# Side-chain requirements at a modelled nanobody interface

## The starting interface

The starting design was a 119-residue nanobody (VHH), modelled against a helix and neighbouring loops of its target, a polymerase nucleotidyl transferase domain-containing protein. Structures and binding outcomes alike were predicted in silico from a model of the interface, not measured.

Target sequence: MVNTEILQEATNRLVSRFHPQRIVLFGSQARGTADIHSDVDLLVICDFQGNRRELMVSMDRSLKGLGFARDIVVLKPEEFERDRDIPGTIAQPASREGKVLYERH

Starting design: EVQLVESGGGLVQPGGSLTLSCAASGFSISEYSMAWYRQAPGKKRELVAGIATDGIKNYMDSVKGRFTISRDNAKNSVYLQMNSLRAEDTAVYYCAAWRFRGGELIEYWGQGTLVTVSS

Predicted complex (target, then binder):
Amino acid sequence: MVNTEILQEATNRLVSRFHPQRIVLFGSQARGTADIHSDVDLLVICDFQGNRRELMVSMDRSLKGLGFARDIVVLKPEEFERDRDIPGTIAQPASREGKVLYERH
Amino acid sequence: EVQLVESGGGLVQPGGSLTLSCAASGFSISEYSMAWYRQAPGKKRELVAGIATDGIKNYMDSVKGRFTISRDNAKNSVYLQMNSLRAEDTAVYYCAAWRFRGGELIEYWGQGTLVTVSS
């Protein structure tokens, strides 16, 4: 299980650099089934124009030095809302069992 | 009173250049991430360029190589140099500032400056 203080710092960096709408922890860390080999799965909901893969790389780079393995997925708000009830998407498990680390409001 | 005031907008021909300025008052931008957003009629507001407190910049794909964001903390100002302007760059441009600390988001927006790219 990744340390809460490390998750808070990751959240602070992502918010400060990318101005997202929401950040959600999902996958095994959110379900409580993580082991020492589990990545930290982060869904970042963010309005963006451009290359999704390059954005995800930039987000991952911003977390350099925090000492945990991670997967970052970026969705636009409309993509998240479209997919949240659809089996086989990233949005569905994130919506149903994810833990919200940050929400803009 | 906190304010972000944009200036430098105007009418320019395709291929032309403009420099936008954003002057902040009532707070120091040194602790804030800064960005330029734009909104064309009938479109949603979109991030154009951002610059973090440590100076790291990001840009939307369509402006990379044409626009440069910069900040001058001593002048409490942020700039957007826009080169090789195209008709699709026509929009109201907004300056934004935000800081996230201790679970709290502080966020300020300017009133906007109009950029029109037209032949």

Residues were numbered sequentially along each chain, not by an antibody convention. In the binder's third complementarity-determining region (CDR3), Phe100 lay against target Thr11, Asn12, Val15 and Tyr102, Trp98 hydrogen-bonded to the target backbone at Val15 and Ser16, and Leu105 met target Arg104. Ser33 of CDR1 also bonded to the backbone of target Ser16, while Asp54, Ile56 and Asn58 of CDR2 gathered around target Arg17. Binder Tyr37 and Glu107 both hydrogen-bonded to target His19. From the framework, Lys44 formed salt bridges with target Asp47 and Glu78, Lys64 paired with target Glu54, and Met60 and Asp61 rested on the target loop from Gln49 to Asn51.

Each trial was built on and compared with the best design so far, termed the parent sequence, which changed only when a variant improved on it.

## CDR2 and target Arg17

Bearing the Ala52Gly and Asn58Ser replacements, the binder was predicted to bind far less strongly. Binder Ala52 had grazed target Arg17, and Asn58 had hydrogen-bonded to that residue's backbone. The variant could not be placed reliably, so shorter reach and a more flexible loop were only possible explanations, and the two effects could not be separated.

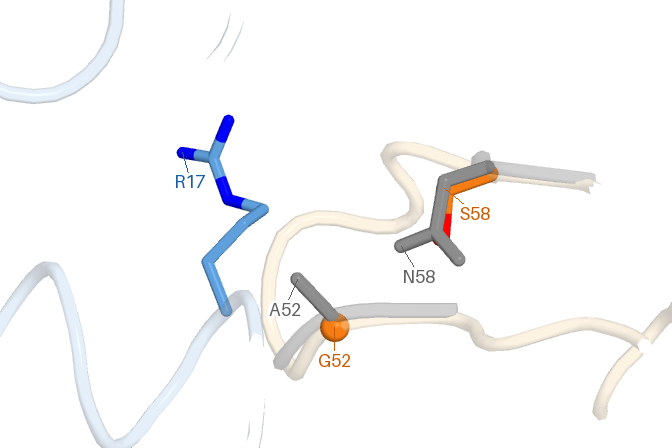
Ala52Gly and Asn58Ser beside target Arg17, with old side chains in gray, new ones in orange and target residues in blue. Here and below, any dashes link polar atoms that lie close in one sampled model; only those that persist from model to model count as bonds in the text.

The Asp54Ser variant's predicted affinity sank far below that of the parent sequence. Binder Asp54 had formed a salt bridge with target Arg17, which a short, neutral serine cannot reproduce. No dependable binding mode emerged, suggesting that this charge pair helped to locate CDR2.

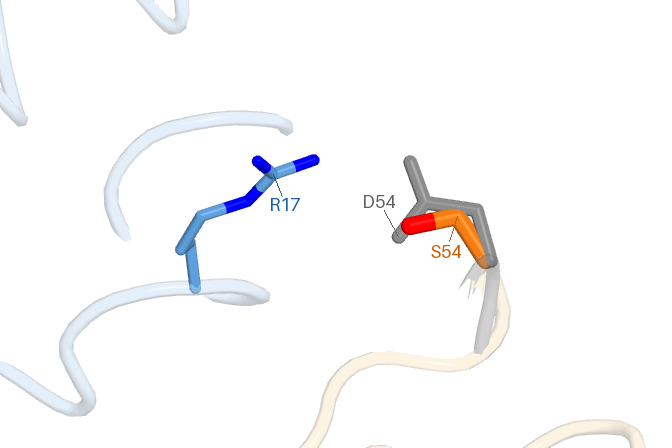
Asp54Ser beside target Arg17, with the variant overlaid on the parent's pose.

In this binder, Thr53Val with Lys57Leu boosted predicted binding, and both were carried forward. Neither original residue had held a steady contact; afterwards, Val53 only brushed target Ser16, and Leu57 still had no lasting partner. Elsewhere, binder Ala52 settled against target Arg17 and binder Glu46 against target Gln49, while Trp98 of CDR3 lost its hydrogen bond to the backbone of target Ser16. The benefit may therefore have been indirect, through a small adjustment of the fit, and could not be assigned to either replacement.

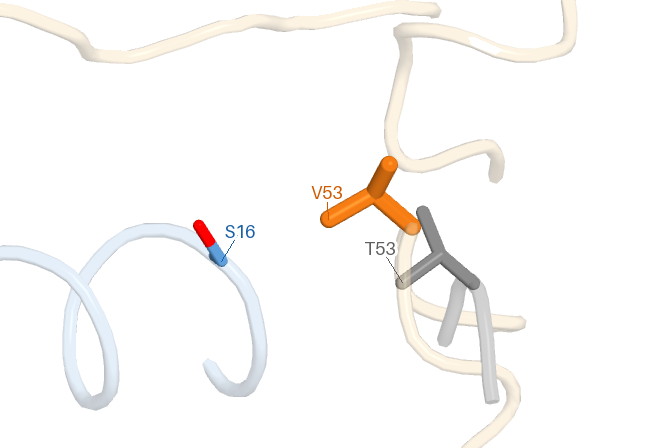
Thr53Val beside target Ser16.

## CDR3, CDR1 and the target helix

The Gly103Arg variant showed greatly reduced binding in the prediction. Binder Gly103 had lain just within reach of target Gln8, and with arginine the model found no convincing complex. A long, charged side chain may have been hard to accommodate there, although the contacts did not establish a cause.

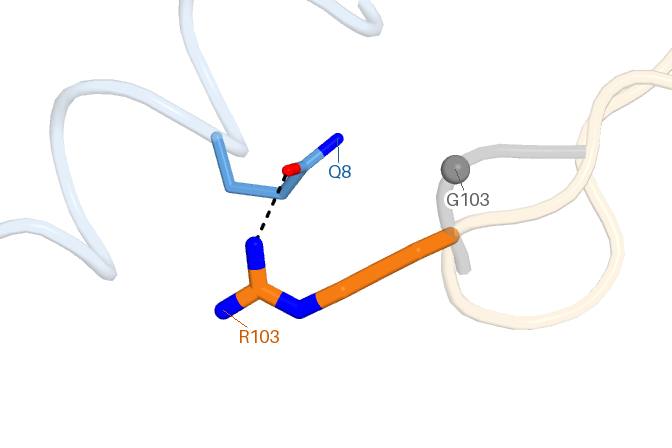
Gly103Arg beside target Gln8.

Bearing Leu105Val, the binder was expected to bind much less strongly. In the parent, Leu105 had rested against target Tyr102 and Arg104, whereas the variant had no well-defined position. Valine is also hydrophobic, but it is shorter and branches closer to the backbone, so it probably could not span the same gap.

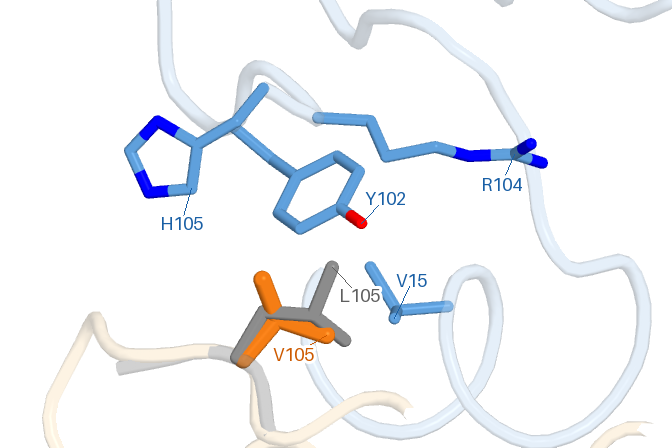
Leu105Val among target Val15, Tyr102, Arg104 and His105.

The Trp98Phe variant's computed affinity fell far below that of the parent sequence. Binder Trp98 had covered target Ser16 and His19 while hydrogen-bonding to the backbone of target Val15. Phenylalanine has a smaller ring and lacks the indole NH donor, and either loss might explain why no reliable complex was obtained.

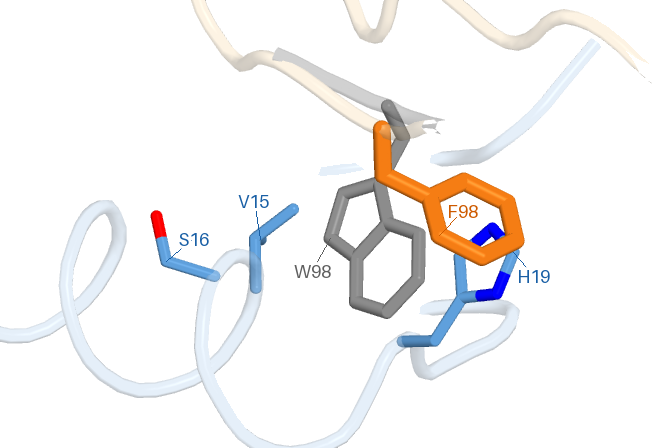
Trp98Phe, overlaid on the parent's pose, with target Val15, Ser16 and His19.

Together, Ser33Met and Ala52Gly sharply reduced predicted binding. Binder Ser33 had hydrogen-bonded to the backbone of target Ser16, and binder Ala52 had lain against target Arg17; the variant's contacts were unresolved. Methionine put bulk in place of a hydroxyl, and glycine removed a packing methyl group. Ala52Gly had now featured in two unfavourable pairs, but neither isolated its effect.

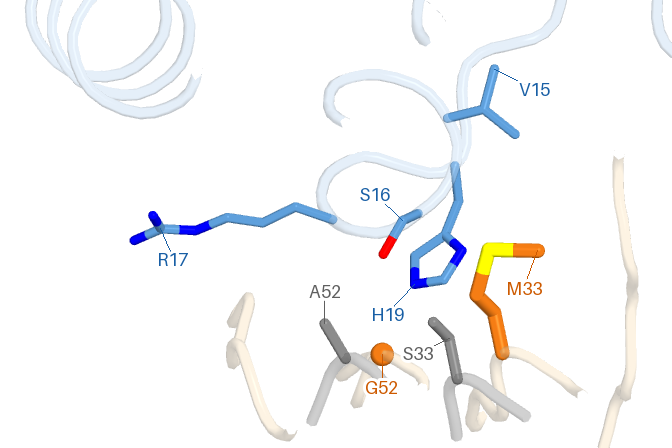
Ser33Met and Ala52Gly with target Val15, Ser16, Arg17 and His19.

## Around target Phe18 and Gln8

The Asn58Asp variant showed reduced binding in the model. In the parent, Asn58 had only skimmed target Arg17 and Phe18, and aspartate kept no steady contact. Binder Ala52 also parted from target Arg17, although binder Trp98 regained its bond to the backbone of target Ser16. A carboxylate that formed no salt bridge was plausibly ill suited to the neighbourhood of an aromatic ring.

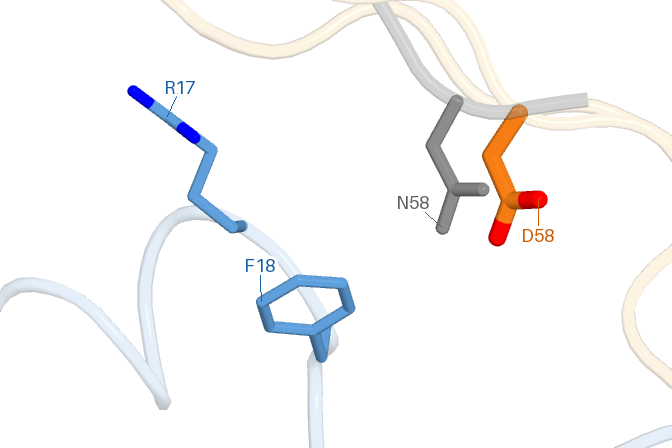
Asn58Asp beside target Arg17 and Phe18.

Bearing Gly103Gln and Leu105Met, the binder was predicted to bind with essentially unchanged strength, and the pair was not retained. Gln103 gained a hydrogen bond to target Gln8, while Met105 kept the contact with target Tyr102 but not that with target Arg104. These effects may have cancelled, or both may have been small. Glycine was evidently not indispensable at binder position 103.

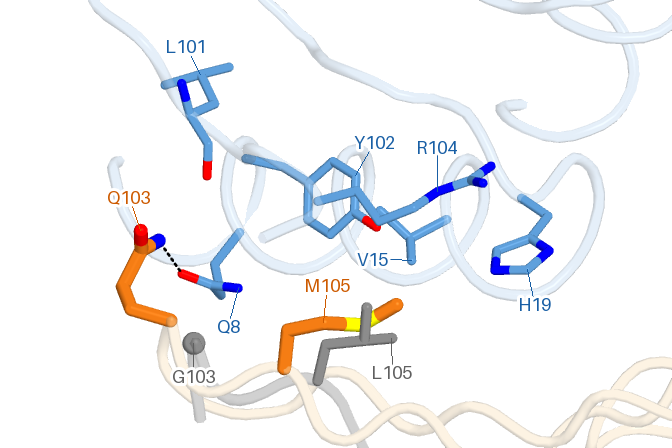
Gly103Gln and Leu105Met with target residues including Gln8, Tyr102 and Arg104.

The Asn58Met variant's predicted affinity rose above that of the parent sequence, which it then replaced. Where asparagine had made only glancing contact, methionine lay against target Phe18. Binder Ile56 now reached the same ring, binder Asp54 packed against target Arg17, and binder Trp98 recovered its bond to the backbone of target Ser16. That bond had also returned with aspartate, so hydrophobic contact with target Phe18 was the likelier source of the gain.

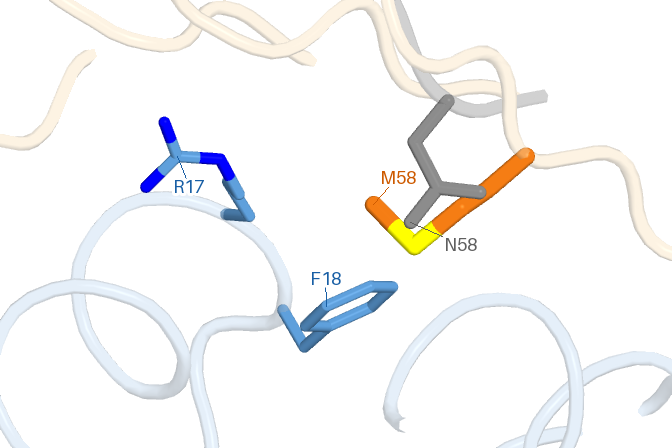
Asn58Met beside target Arg17 and Phe18.

In this binder, Ile56Phe boosted predicted binding and was carried forward. Isoleucine had contacted target Phe18, whereas phenylalanine covered both that residue and target Arg17, a surface likely to suit a broad, flat ring. Binder Ser33 gained a further hydrogen bond to target Ser16, and binder Trp98 and Leu105 gained packing against target Val15 and Tyr102, respectively. These gains apparently outweighed the loss of the binder's Lys64 salt bridge, its Asp54 packing and its Trp98 bond to the backbone of target Ser16.

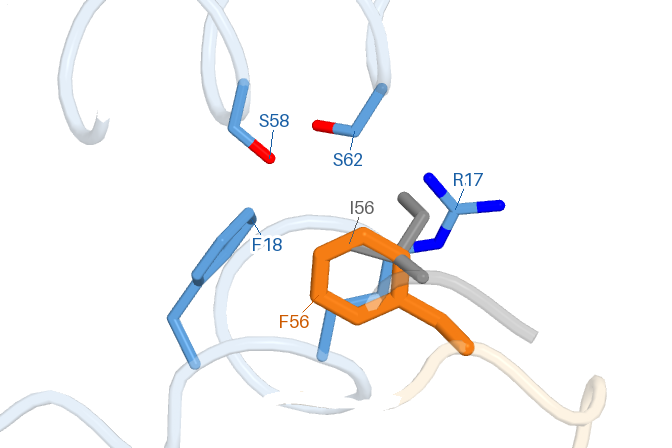
Ile56Phe with target Arg17, Phe18, Ser58 and Ser62.

## The binder's aromatic contacts

The Phe56His variant showed much weaker predicted binding. Binder Phe56 had spanned target Arg17 and Phe18, but the histidine variant could not be positioned with confidence. Because imidazole is smaller and more polar than a phenyl ring, aromatic character alone seemed insufficient.

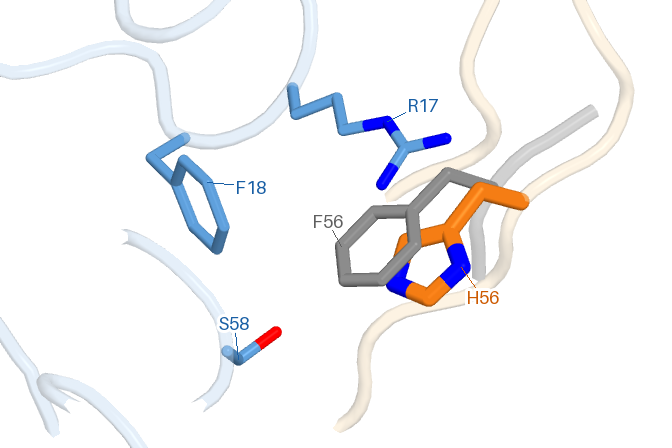
Phe56His, overlaid on the parent's pose, with target Arg17, Phe18 and Ser58.

Bearing Trp98Ile and Phe100Tyr, the binder was expected to bind far less strongly. Ile98 still touched target His19 but lost tryptophan's backbone hydrogen bond and its packing against target Val15 and Ser16, whereas Tyr100 kept all of phenylalanine's partners. Binder Ser33, Asp61 and Leu105 also lost contacts, while binder Phe56 reached target Ser62 and the binder's Lys64 salt bridge returned. This pattern pointed towards binder position 98, without excluding a cost from the tyrosine hydroxyl.

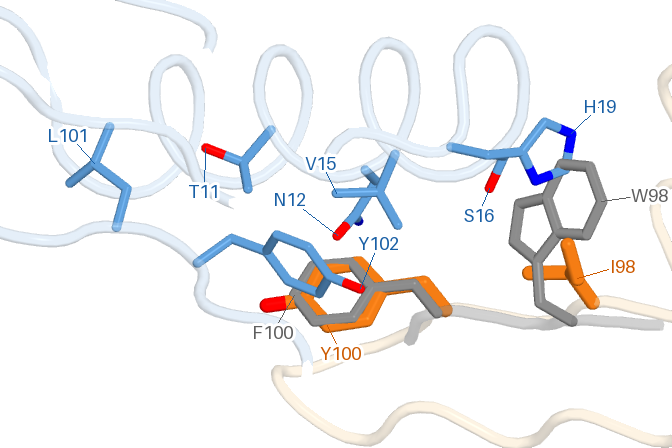
Trp98Ile and Phe100Tyr with target residues including Thr11, Asn12, Val15, Ser16, His19 and Tyr102.

The Phe100Leu variant's computed affinity stayed about level with that of the parent sequence, so phenylalanine was kept. Leucine met the same target residues, Thr11, Asn12, Val15 and Tyr102. This patch appeared to need hydrophobic coverage, which an aliphatic side chain could also supply.

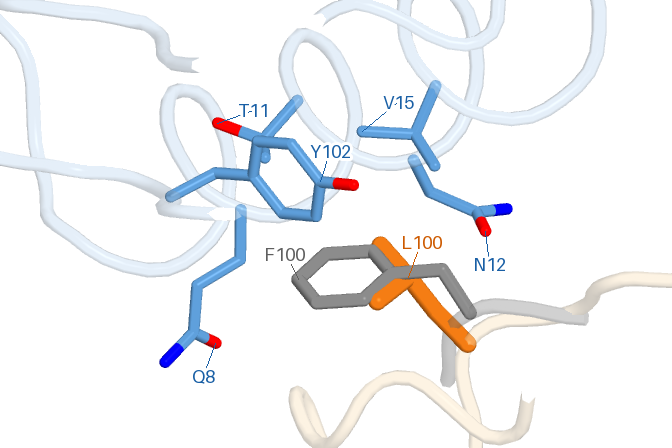
Phe100Leu with target Gln8, Thr11, Asn12, Val15 and Tyr102.

Together, Phe56Met and Glu107Ser greatly reduced predicted binding. The first removed the ring lying over target Arg17 and Phe18. The second removed a glutamate that had hydrogen-bonded to target His19 and made both packing and ionic contact with target Arg104. The variant gave no trustworthy structure of the complex, and either loss could have been responsible.

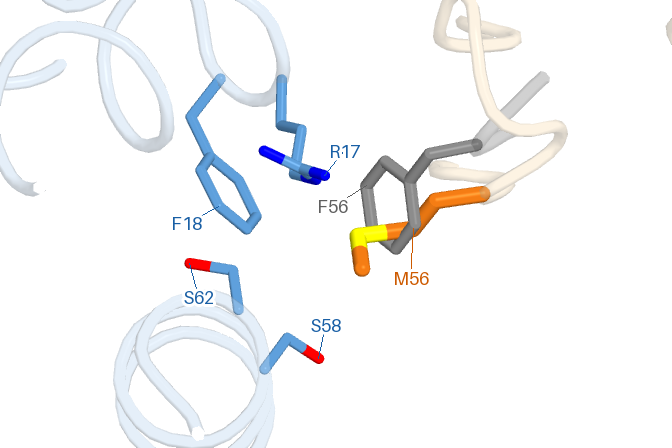
Phe56Met with target Arg17, Phe18, Ser58 and Ser62.

The variant combining Trp98Ser and Phe100Ile showed far weaker binding in the model. Its placement was uncertain, but serine could hardly have covered target Val15, Ser16 and His19 as tryptophan had. The earlier tolerance of leucine at binder position 100 did not clear isoleucine, whose different branching might fit less well between the target's helix and its Tyr102.

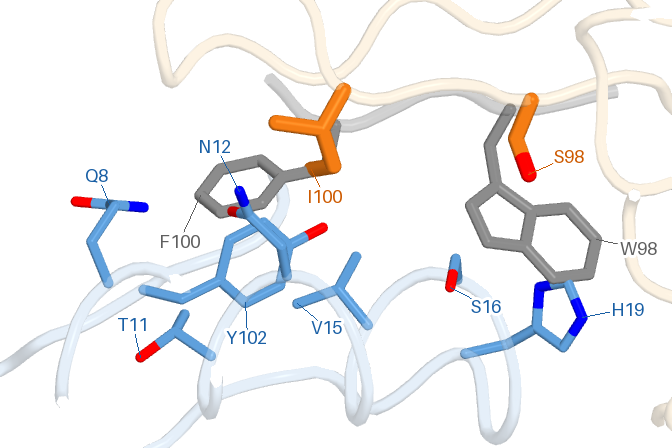
Trp98Ser and Phe100Ile with target residues including Thr11, Asn12, Val15, Ser16, His19 and Tyr102.

Bearing Ser33Leu and Trp98Val, the binder was predicted to bind much less strongly. The original side chains had hydrogen-bonded to the target backbone at Ser16 and Val15, respectively, and neither replacement can do so. Carbonyl groups near the end of a helix often lack partners within it, and leaving them unsatisfied may explain why no credible arrangement was found.

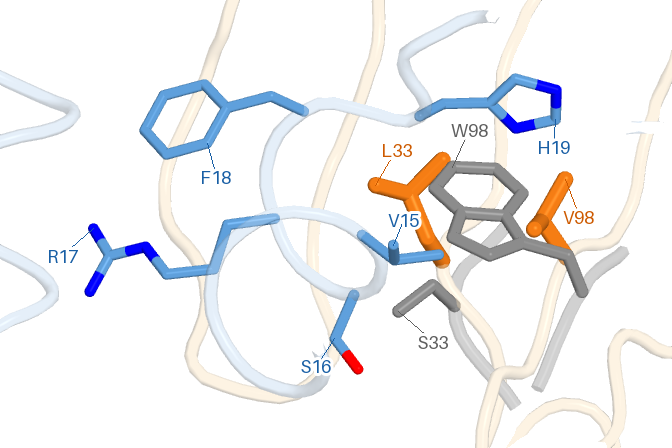
Ser33Leu and Trp98Val along the target segment from Val15 to His19.

The Phe56Gln variant's predicted affinity dropped far below that of the parent sequence. Glutamine lay against target Arg17 and added a hydrogen bond to it, but no longer covered target Phe18. Binder Glu107 also lost its hold on target Arg104, and binder Ser33 lost a hydrogen bond to target Ser16. The new polar contact apparently could not compensate for the missing hydrophobic ring.

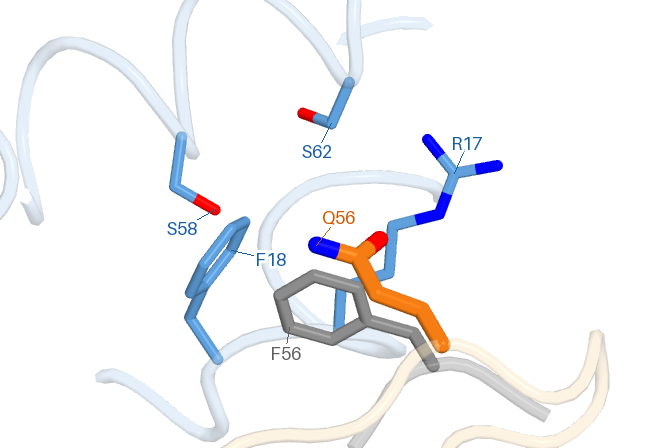
Phe56Gln with target Arg17, Phe18, Ser58 and Ser62.

## The interface as a whole

The best design carried Thr53Val, Ile56Phe, Lys57Leu and Asn58Met, all in CDR2. Its interface was modelled with confidence, and it was predicted to bind far better than the starting design.

Final design: EVQLVESGGGLVQPGGSLTLSCAASGFSISEYSMAWYRQAPGKKRELVAGIAVDGFLMYMDSVKGRFTISRDNAKNSVYLQMNSLRAEDTAVYYCAAWRFRGGELIEYWGQGTLVTVSS

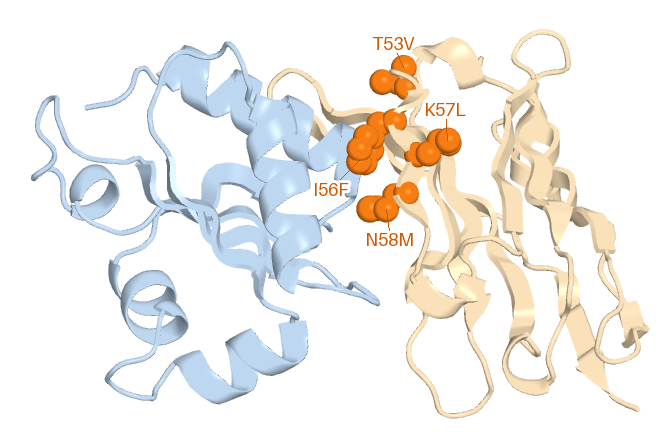
The final complex, with the target in pale blue, the binder in pale orange and side chains that differ from the start as orange spheres.

The predictions favoured a binder that covered target Arg17 and Phe18 with hydrophobic side chains, namely phenylalanine at position 56 and methionine at 58, while keeping Asp54 for the salt bridge. Binder Val53 and Leu57 were favoured as a pair, for reasons the contacts left unclear. Along the target helix, the model preferred tryptophan at binder position 98, probably for its combination of breadth and hydrogen bonding, and accepted phenylalanine or leucine at 100. Binder position 105 appeared to need a hydrophobic side chain long enough to reach target Tyr102. Keeping binder Ser33, Ala52 and Glu107 was also favoured, although only on the evidence of paired replacements, and the framework contacts went untested.

The predictions argued against polar residues at binder position 56, aspartate at 58, arginine at 103, loss of the charge at 54 and smaller side chains at 98 or 105. They favoured extending hydrophobic contact around target Phe18 while preserving the polar anchors at the end of the helix.